# Substitutions in a minibinder for a spore coat protein U domain

The target is the Spore coat protein U domain-containing protein of a Deltaproteobacteria bacterium.

Target sequence: MTAGRRLAAALTVAAAIGQATLARAASCSFDSVTGVSFGSYHVFNGSATDSTGQVVYECNGGAHNITIDLSKGNAGSYSPRYMLNGSEQLNYNLYLDAARTQIWGDTTGGTSHYGPIDPPNATPVTVTIYGRVPAGADVSAGAYSDTITVTINY

Starting binder: MEELLYKFFPDPLPDFSNLPPPSIEKKEGNEPSLTFTLGVQSQYSLSQMLEALLEYREEAKEENDEDLEDIEEAIEYVKKMIAAR

Computed backbone of the complex, before any changes:
């Protein structure tokens, strides 16, 4: 007389607890960034000017299938991206890989992006950004720069 | 030959004082975002290098500078690069 009623009540309590636990939303945030600094560019150098930067992110609540996109920057395109000194342009790009074969963008225009990936919970993840200024551009002296937006999708 | 040009156009210390610092900002729609800057210092165009070398040559002639032969070689190399563009 009591076992069937007690089992139904126990299942209800377990389901409520399980539902509350599973209803918790995943969240991701950035911890830090180190921008890509190329140092000096010399118009007479026959080799590309390479450098790296880093983004550190952290996710909580069991995030799944996250991706990270980079914006186009000043150029409004991924191929090429360019830095500016006033109106003068210096081409560059940003890559997912050390060999610099996969342009890091948002999957449009022939680009890739970071992920999809299931990150470790409550654990900082460091992602390297690989940068390159191709050789051979003859440009005026000065400081060339661009601004890139990094977006986590979860 | 690039070594010769580095003699007259060495690497300066990078100056990042004009670059905005990295920032973290939240975009509309609950997705976090981060904005960062990147940059490079360019030293000279090829025409600026040639102009500087021509001035260095005139100074070296007046002073009987031992660098005159290297300056002449650098001038010819930069002219070759300009012609190749």
């Amino acid at each position: 007389m009591t076992a069937g009623r007690r089992l139904a009540a126990a299942l209800t309590v377990a389901a409520a607890i399980g539902q509350a636990t599973l209803a918790r939303a995943a969240s991701c945030s950035f911890d830090s960034v180190t921008g890509v600094s190329f140092g000096s560019y010399h118009v007479f150098n026959g080799s590309a000017t390479d450098s790296t930067g880093q983004v550190v992110y952290e996710c909580n609540g069991g995030a799944h299938n996250i991706t990270i996109d980079l914006s186009k920057g000043n150029a409004g395109s991924y191929s090429p991206r360019y830095m500016l000194n006033g109106s003068e342009q210096l081409n560059y790009n940003l890559y997912l890989d050390a060999a610099r074969t996969q342009i890091w963008g948002d999957t449009t225009g022939g680009t890739s992006h970071y992920g999809p990936i299931d990150p470790p919970n409550a654990t900082p993840v460091t992602v390297t950004i690989y940068g390159r200024v191709p050789a051979g551009a003859d440009v005026s002296a000065g400081a060339y720069s661009d601004t890139i937006t990094v977006t986590i999708n979860y | 030959m690039e070594e010769l040009l580095y003699k007259f156009f060495p690497d300066p210390l990078p100056d990042f004082s004009n670059l905005p610092p990295p920032s973290i900002e939240k975009k509309e729609g609950n997705e976090p975002s981060l904005t960062f800057t990147l940059g490079v210092q360019s030293q000279y165009s090829l025409s600026q290098m040639l102009e500087a070398l021509l001035e260095y040559r005139e100074e070296a002639k007046e002073e009987n500078d031992e660098d005159l032969e290297d300056i002449e070689e650098a001038i010819e190399y930069v002219k070759k690069m300009i012609a190749a563009r």

All structures and binding effects here are model predictions, and experiments might show something different.

## Step 1: Pro14 to Glu, Gln41 to Glu, Met81 to Ile, Arg85 to Lys

Problem. These binder residues touch target Gly39, Ala143, Phe44 and Asp138, respectively. What does replacing them do?

Solution. The predicted effect is neutral, so the starting binder remains the current lead. Glu41 keeps the strand's backbone hydrogen bonds and Ile81 still meets target Phe44. The other packing contacts disappear, while Lys85 bonds to the backbone of target Gly136.

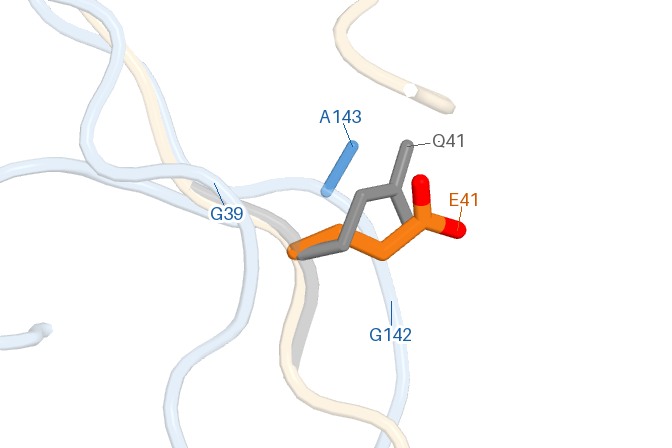
Gln41 to Glu, with the old side chain gray, the new one orange, and target Gly39, Gly142 and Ala143 blue. These views use one predicted model apiece and draw its polar contacts as dashes; the discussion ignores those that don't recur across predictions.

## Step 2: Glu31 to Gly

Problem. Binder loop residue Glu31 only grazes target Thr151, Ile152 and Asn153. Does removing its side chain matter?

Solution. The predicted effect is neutral, and glycine is not kept. It brushes target Cys28 through Phe30 instead, suggesting that the glutamate contributes little.

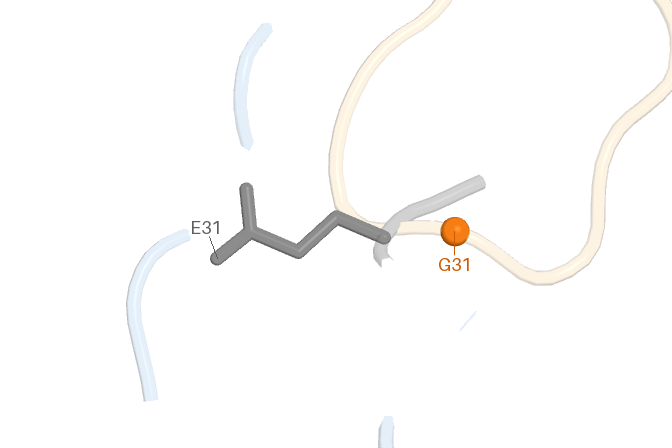
Glu31 to Gly, with the old binder laid onto the new pose and no target residue near enough to draw.

## Step 3: Tyr6 to His, Ile24 to Pro, Leu38 to Met, Gln48 to Glu

Problem. Tyr6, in the binder's first helix, rests on target His42 and Phe44. Strand residue Leu38 sits among target Val36, Met83, Tyr92, Leu94 and Asp146. Binder Ile24 and Gln48 make only glancing contact. What follows?

Solution. The predicted effect is positive, and this design becomes the current lead. His6 hydrogen-bonds to target Asn45, and Glu48 to the backbone of target Ala141. Met38 trades target Met83 for Phe38 and Ile148, perhaps because its flexible chain adapts to this hydrophobic groove. Pro24 stays peripheral. No single substitution can take the credit.

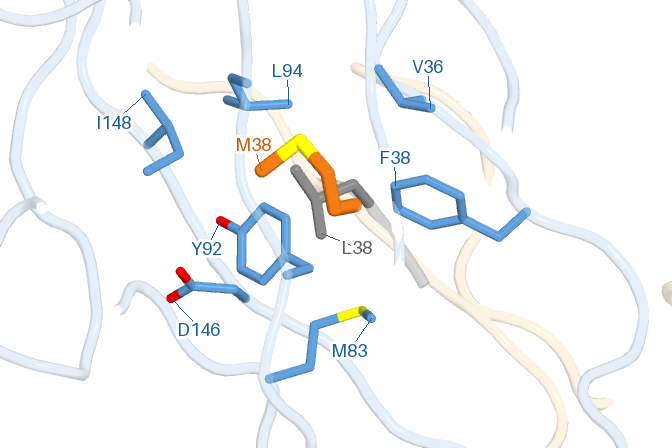
Leu38 to Met among target Val36, Phe38, Met83, Tyr92, Leu94 and Ile148.

## Step 4: Glu2 to Ile, Gln43 to Arg, Leu46 to His, Glu48 to Lys

Problem. Binder Glu2, Gln43 and Glu48 hydrogen-bond to target Gly46, Ser40 and Ala141, respectively. Leu46, in the second helix, lies against target Val43 and Asp138. How does the variant fare?

Solution. The predicted effect is strongly negative, and the binder cannot be placed reliably. Altered hydrogen bonding or the swing toward positive charge could be responsible.

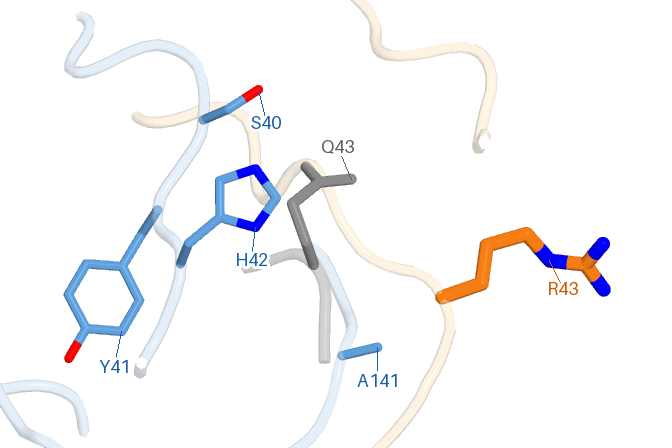
Gln43 to Arg, laid onto the earlier pose beside target Ser40, Tyr41, His42 and Ala141.

## Step 5: Pro20 to Trp, Ser33 to His, Phe36 to Asn, Thr37 to Pro

Problem. Binder Pro20 touches target Ser145. On the binder's strand, Ser33 bonds to target Thr151, Thr37 makes little contact, and Phe36 fills a pocket including target Val33, Leu70, Ile129 and Val150. What happens?

Solution. A strongly negative effect is predicted, with no dependable pose. Putting polar asparagine into a hydrophobic pocket is a plausible cause, though it is not tested alone.

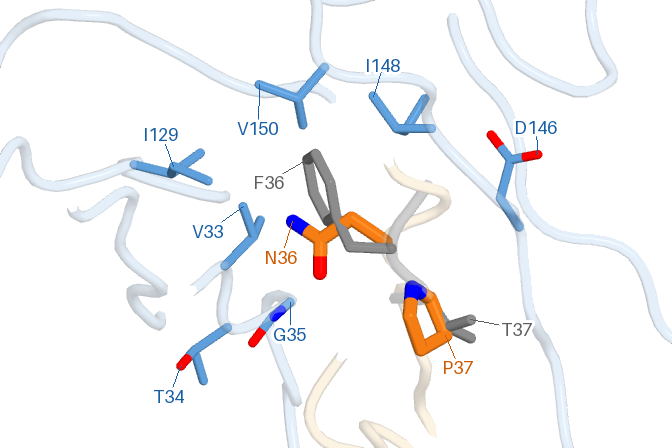
Phe36 to Asn and Thr37 to Pro near target Val33, Ile129, Ile148 and Val150.

## Step 6: Phe36 to Trp, Met38 to Tyr, Ser45 to Asn, Leu46 to Asn

Problem. Binder Phe36 and Met38 occupy the groove, Ser45 pairs with the backbone of target Val139, and Leu46 meets target Val43 and Asp138. What is the effect?

Solution. The predicted effect is strongly negative. The asparagines add hydrogen bonds to target Ser140 and Asp138, but Trp36 loses target Leu70 and Val150, and binder Gly39 loses a backbone bond to target Val36. The larger rings may keep the strand from seating.

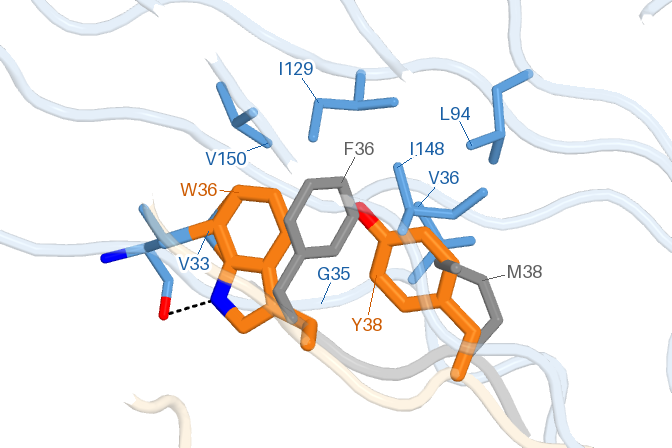
Met38 to Tyr and Phe36 to Trp with target Val33, Val36, Leu94, Ile129 and Ile148.

## Step 7: Lys26 to Tyr

Problem. Lys26, in a binder loop, skims target Phe30 and Asp31. What does an aromatic ring do here?

Solution. Its predicted effect is negative. Tyr26 still hardly engages, while binder Leu34 loses its packing against target Val33 and Val150. The cost may therefore be indirect, passed from loop to strand.

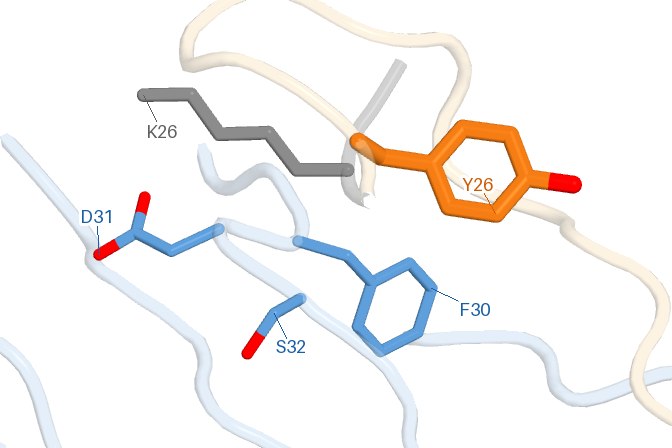
Lys26 to Tyr beside target Phe30, Asp31 and Ser32.

## Step 8: His6 to Tyr, Pro24 to Leu, Lys26 to Asp, Phe36 to Trp

Problem. Binder His6 bonds to target Asn45, Phe36 fills its pocket, and Pro24 and Lys26 lie at the fringe. How does this set compare?

Solution. The predicted effect comes out negative. Trp36 keeps the pocket contacts and Leu24 reaches target Phe30, but Tyr6 lacks the bond to target Asn45, and binder Ser33 and Thr35 lose contacts. These scattered losses may add up.

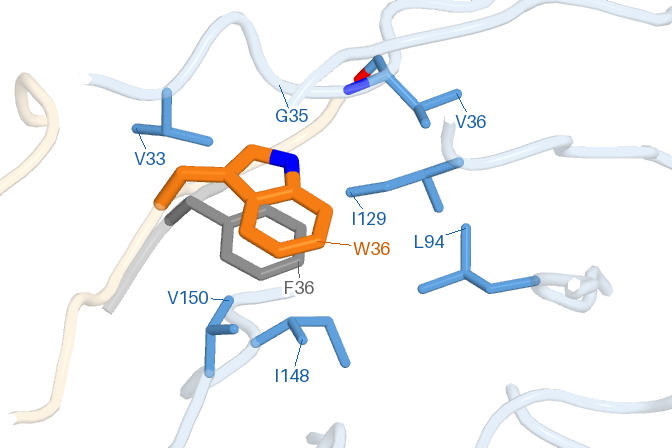
Phe36 to Trp among target Val33, Leu94, Ile129, Ile148 and Val150.

## Step 9: Glu48 to Val

Problem. Glu48, in the binder's second helix, hydrogen-bonds to the backbone of target Ala141. What does valine change?

Solution. The predicted effect is strongly negative, leaving no trustworthy pose. Valine's side chain cannot make that bond, but the starting Gln48 also lacked it and still docked. Valine's hydrophobicity and low helix propensity may add to the damage.

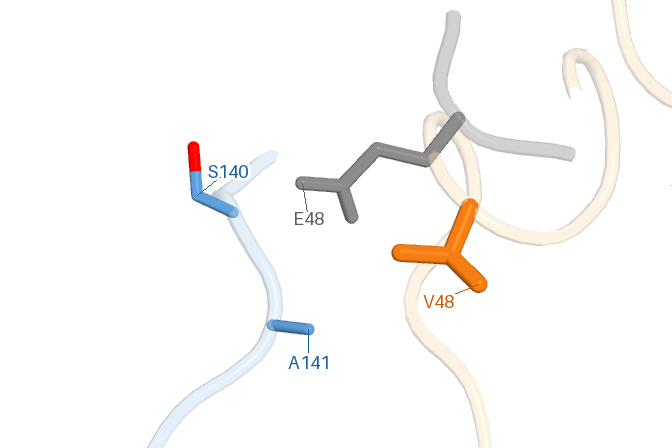
Glu48 to Val, laid onto the earlier pose near target Ser140 and Ala141.

## Step 10: Lys26 to Gly, Pro32 to Ile, Tyr44 to Phe, Glu48 to Gln

Problem. Pro32, just before the binder's strand, pairs with the backbone of target Ile152, and Glu48 bonds to target Ala141. Binder Lys26 and Tyr44 make scant contact. What results?

Solution. A strongly negative effect is predicted, and the pose shifts. Ile32 takes up target Phe30, Val33 and Val150, the partners of binder Leu34 in the current lead, which suggests a slipped strand register. Gln48 holds no lasting contact.

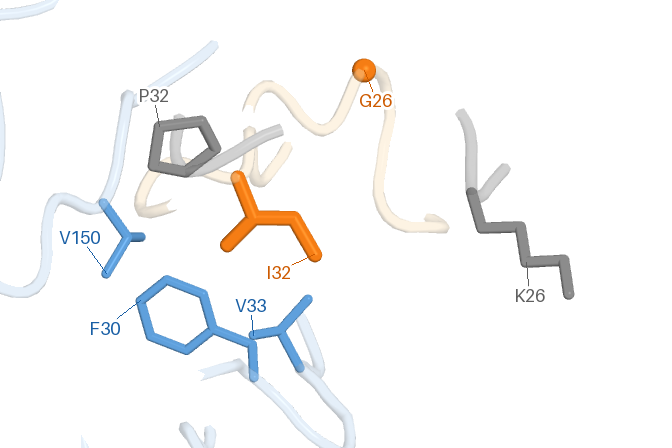
Pro32 to Ile and Lys26 to Gly with target Phe30, Val33 and Val150, the old binder laid onto the new pose.

## Step 11: Glu31 to Lys

Problem. In the current lead, binder Glu31 lightly brushes target Ser29 and Phe30. What does reversing its charge do?

Solution. The predicted effect is positive, and Lys31 joins the current lead. It hydrogen-bonds to target Asn153, while binder Glu25 gains target Ser29 and Phe30. Since glycine was neutral here earlier, the gain probably comes from lysine's reach and amino group more than from removing the acid.

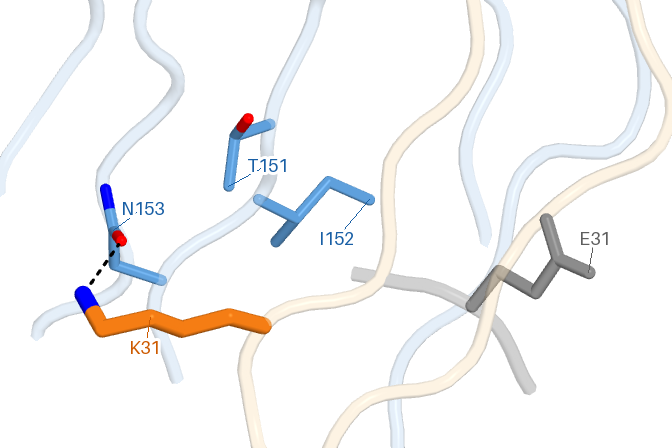
Glu31 to Lys near target Thr151, Ile152 and Asn153, the old binder laid onto the new pose.

## Step 12: Leu5 to Arg, Asp11 to Glu, Pro32 to Gly, Leu46 to Glu

Problem. Binder Leu5 touches target Phe44, Asp11 bonds to target His42, Pro32 meets target Ile152 and Tyr154, and Leu46 meets target Val43 and Asp138. What is expected?

Solution. The predicted effect is strongly negative, and no reliable complex emerges. Charges replace both leucines at hydrophobic contacts, and Glu46 might also repel target Asp138, though the causes cannot be separated.

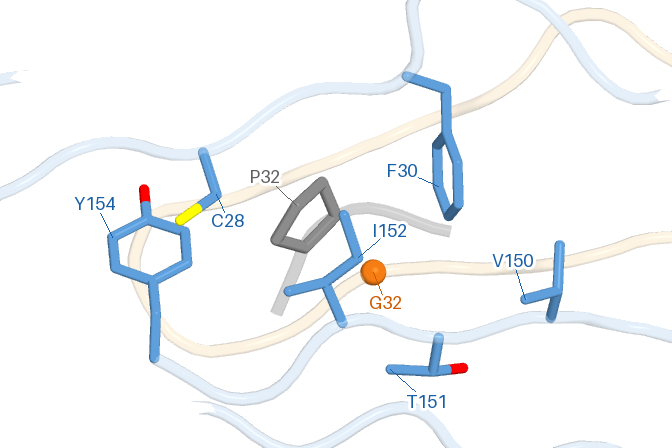
Pro32 to Gly, laid onto the earlier pose near target Phe30, Ile152 and Tyr154.

## Step 13: Ser33 to Thr, Thr37 to Pro, Met38 to Ile, Leu54 to Glu

Problem. Binder Ser33 touches target Thr151, Thr37 hardly engages, Met38 fills the groove, and helical Leu54 has no steady target contact. How does the design respond?

Solution. The predicted effect is neutral, so the current lead stands. Ile38 keeps the groove contacts, Thr33 bonds to target Thr151, and Pro37 makes a backbone bond with target Val36. Proline's tolerance here adds to the suspicion of Asn36 in step 5.

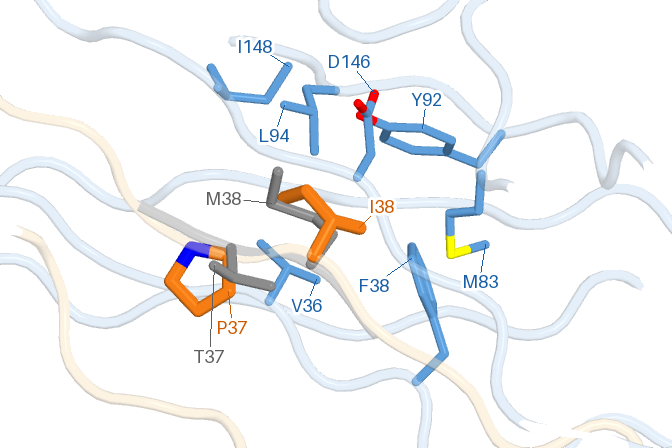
Met38 to Ile and Thr37 to Pro among target Val36, Phe38, Met83, Tyr92 and Leu94.

## Step 14: His6 to Tyr, Phe36 to Tyr, Leu46 to Phe, Met81 to Glu

Problem. Binder His6 bonds to target Asn45, Phe36 occupies its pocket, Leu46 touches target Val43, and third-helix Met81 touches target Phe44. What is the outcome?

Solution. A negative effect is predicted. Phe46 gains target Phe44, but Glu81 loses it, Tyr6 drops the hydrogen bond, and Tyr36 loses target Leu70. Burying a hydroxyl and replacing a nonpolar contact with a charge may both contribute.

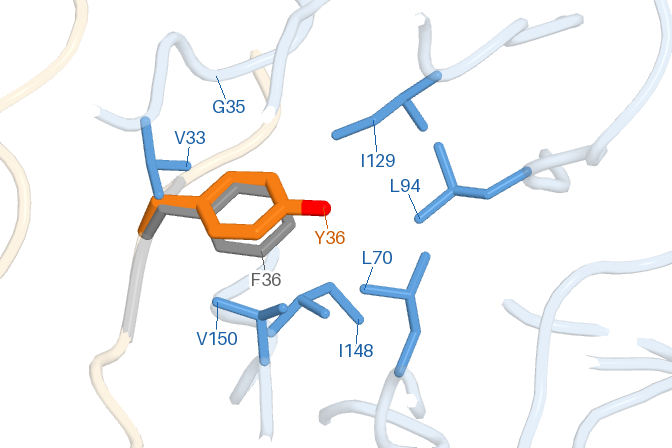
Phe36 to Tyr among target Val33, Leu70, Ile129, Ile148 and Val150.

## Step 15: Leu5 to Phe, Leu19 to Met, Asn30 to Thr, Leu46 to Met

Problem. These binder residues meet, in order, target Phe44, Gly35 through Ser37, Tyr154, and Val43 with Asp138. What do the substitutions bring?

Solution. Their predicted effect is negative. Each new residue keeps its predecessor's partners, so the contacts do not explain the result.

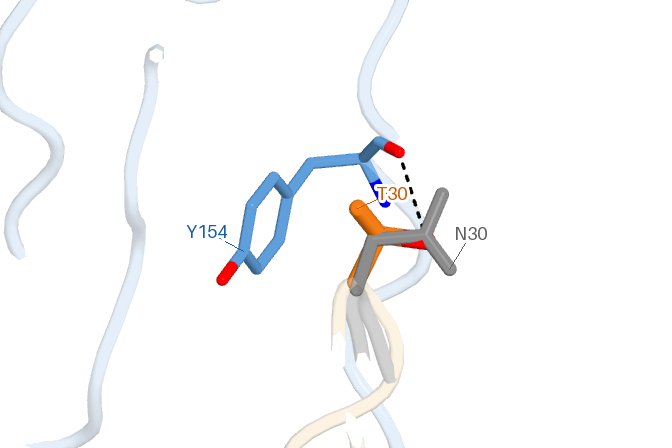
Asn30 to Thr beside target Tyr154.

## Step 16: Pro12 to Ile, Leu19 to Val, Pro32 to Ala, Ser45 to Ile

Problem. In the binder's loops, Pro12 grazes target Ser40, Leu19 covers target Gly35 through Ser37, and Pro32 and Ser45 make backbone bonds to target Ile152 and Val139, respectively. What happens?

Solution. The predicted effect is strongly negative, with a different pose. Ala32 pairs with target Val150, Val19 moves to target Gly39, and neither isoleucine holds a contact. The register appears to slip again.

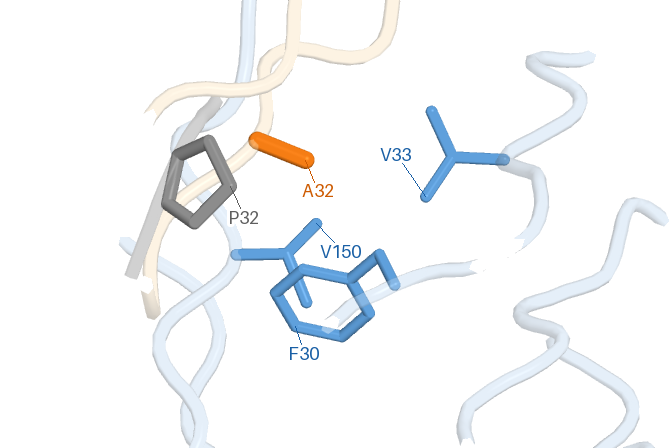
Pro32 to Ala with target Phe30, Val33 and Val150, the old binder laid onto the new pose.

## Step 17: Leu5 to Met

Problem. Leu5, in the binder's first helix, leans on target Phe44. How does methionine compare?

Solution. The predicted effect is neutral, and leucine stays. Met5 touches the same ring, suggesting that either aliphatic side chain can cover it.

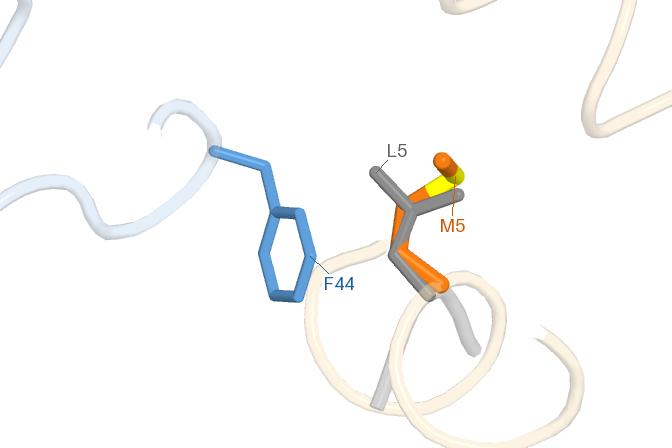
Leu5 to Met against target Phe44.

## Step 18: Pro32 to Ala

Problem. Binder Pro32 pairs with the backbone of target Ile152 and rests against it and target Tyr154. What does alanine do alone?

Solution. A neutral effect is predicted, and proline stays. Ala32 loses the packing but keeps the backbone bond, while binder Lys27 gains target Cys28 and Ser29. The loss in step 16 therefore seems to require its other substitutions.

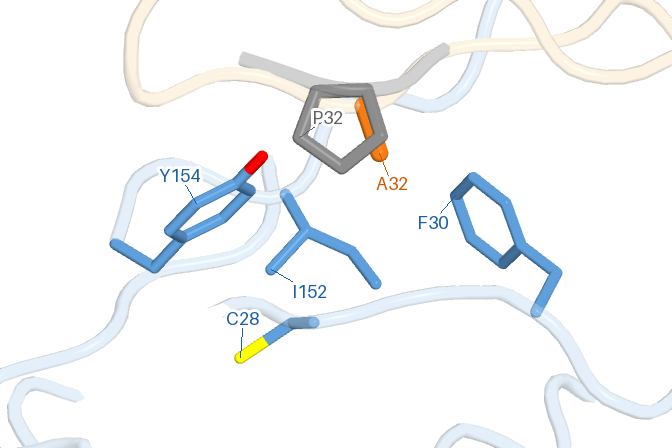
Pro32 to Ala near target Cys28, Phe30, Ile152 and Tyr154.

## Step 19: Phe9 to Met, Leu19 to Tyr, Asn30 to Met, Gln43 to Asp

Problem. These binder loop residues contact, in order, target Phe44, Gly35 through Ser37, Tyr154, and Ser40 through His42. How does the variant fare?

Solution. The predicted effect is strongly negative. Met9 leaves target Phe44, Tyr19 loses the leucine's packing, and Met30 makes no hydrogen bonds to target Tyr154. A new bond from Asp43 to target His42 apparently cannot compensate.

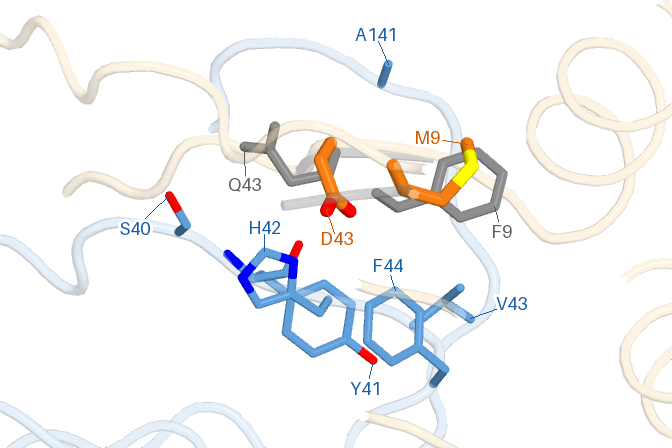
Gln43 to Asp and Phe9 to Met near target Ser40, Tyr41, His42 and Phe44.

## What the predictions favor

The best design carries Tyr6 to His, Ile24 to Pro, Leu38 to Met and Gln48 to Glu from step 3, plus Glu31 to Lys from step 11. Against the start, their predicted effect is strongly positive.

Final binder: MEELLHKFFPDPLPDFSNLPPPSPEKKEGNKPSLTFTMGVQSQYSLSEMLEALLEYREEAKEENDEDLEDIEEAIEYVKKMIAAR

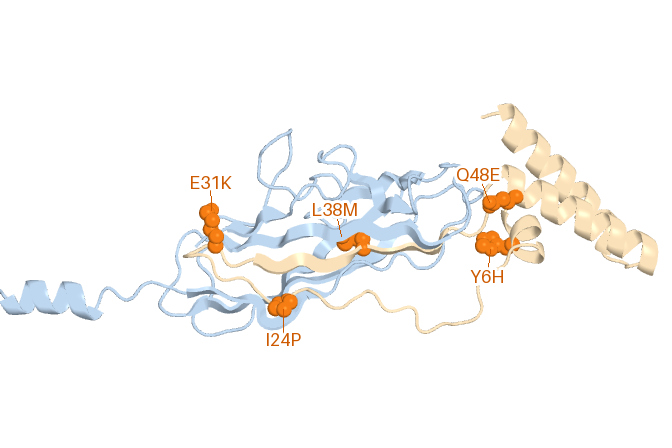
The final complex, with the target pale blue, the binder pale orange and side chains that differ from the start as orange spheres.

The predictions favor a binder strand that pairs with the target's backbone and points Leu34, Phe36, Met38 and Val40 into a hydrophobic groove. Position 38 appears to accept methionine or isoleucine. Every design replacing Phe36 fares worse, though always alongside other substitutions.

Beside the groove, they favor nonpolar cover for target Val43 and Phe44, supplied by binder Leu5, Phe9, Leu46, Met49 and Met81. At the edges they favor hydrogen-bonding side chains: Lys31 for target Asn153, Glu48 for target Ala141 and, less certainly, His6 for target Asn45.

The clearest things to avoid in the binder are Val48 and Tyr26, each unfavorable alone. Combined substitutions also argue against polar or oversized residues in the groove, charges at the nonpolar patch, and loop changes that shift the strand's register.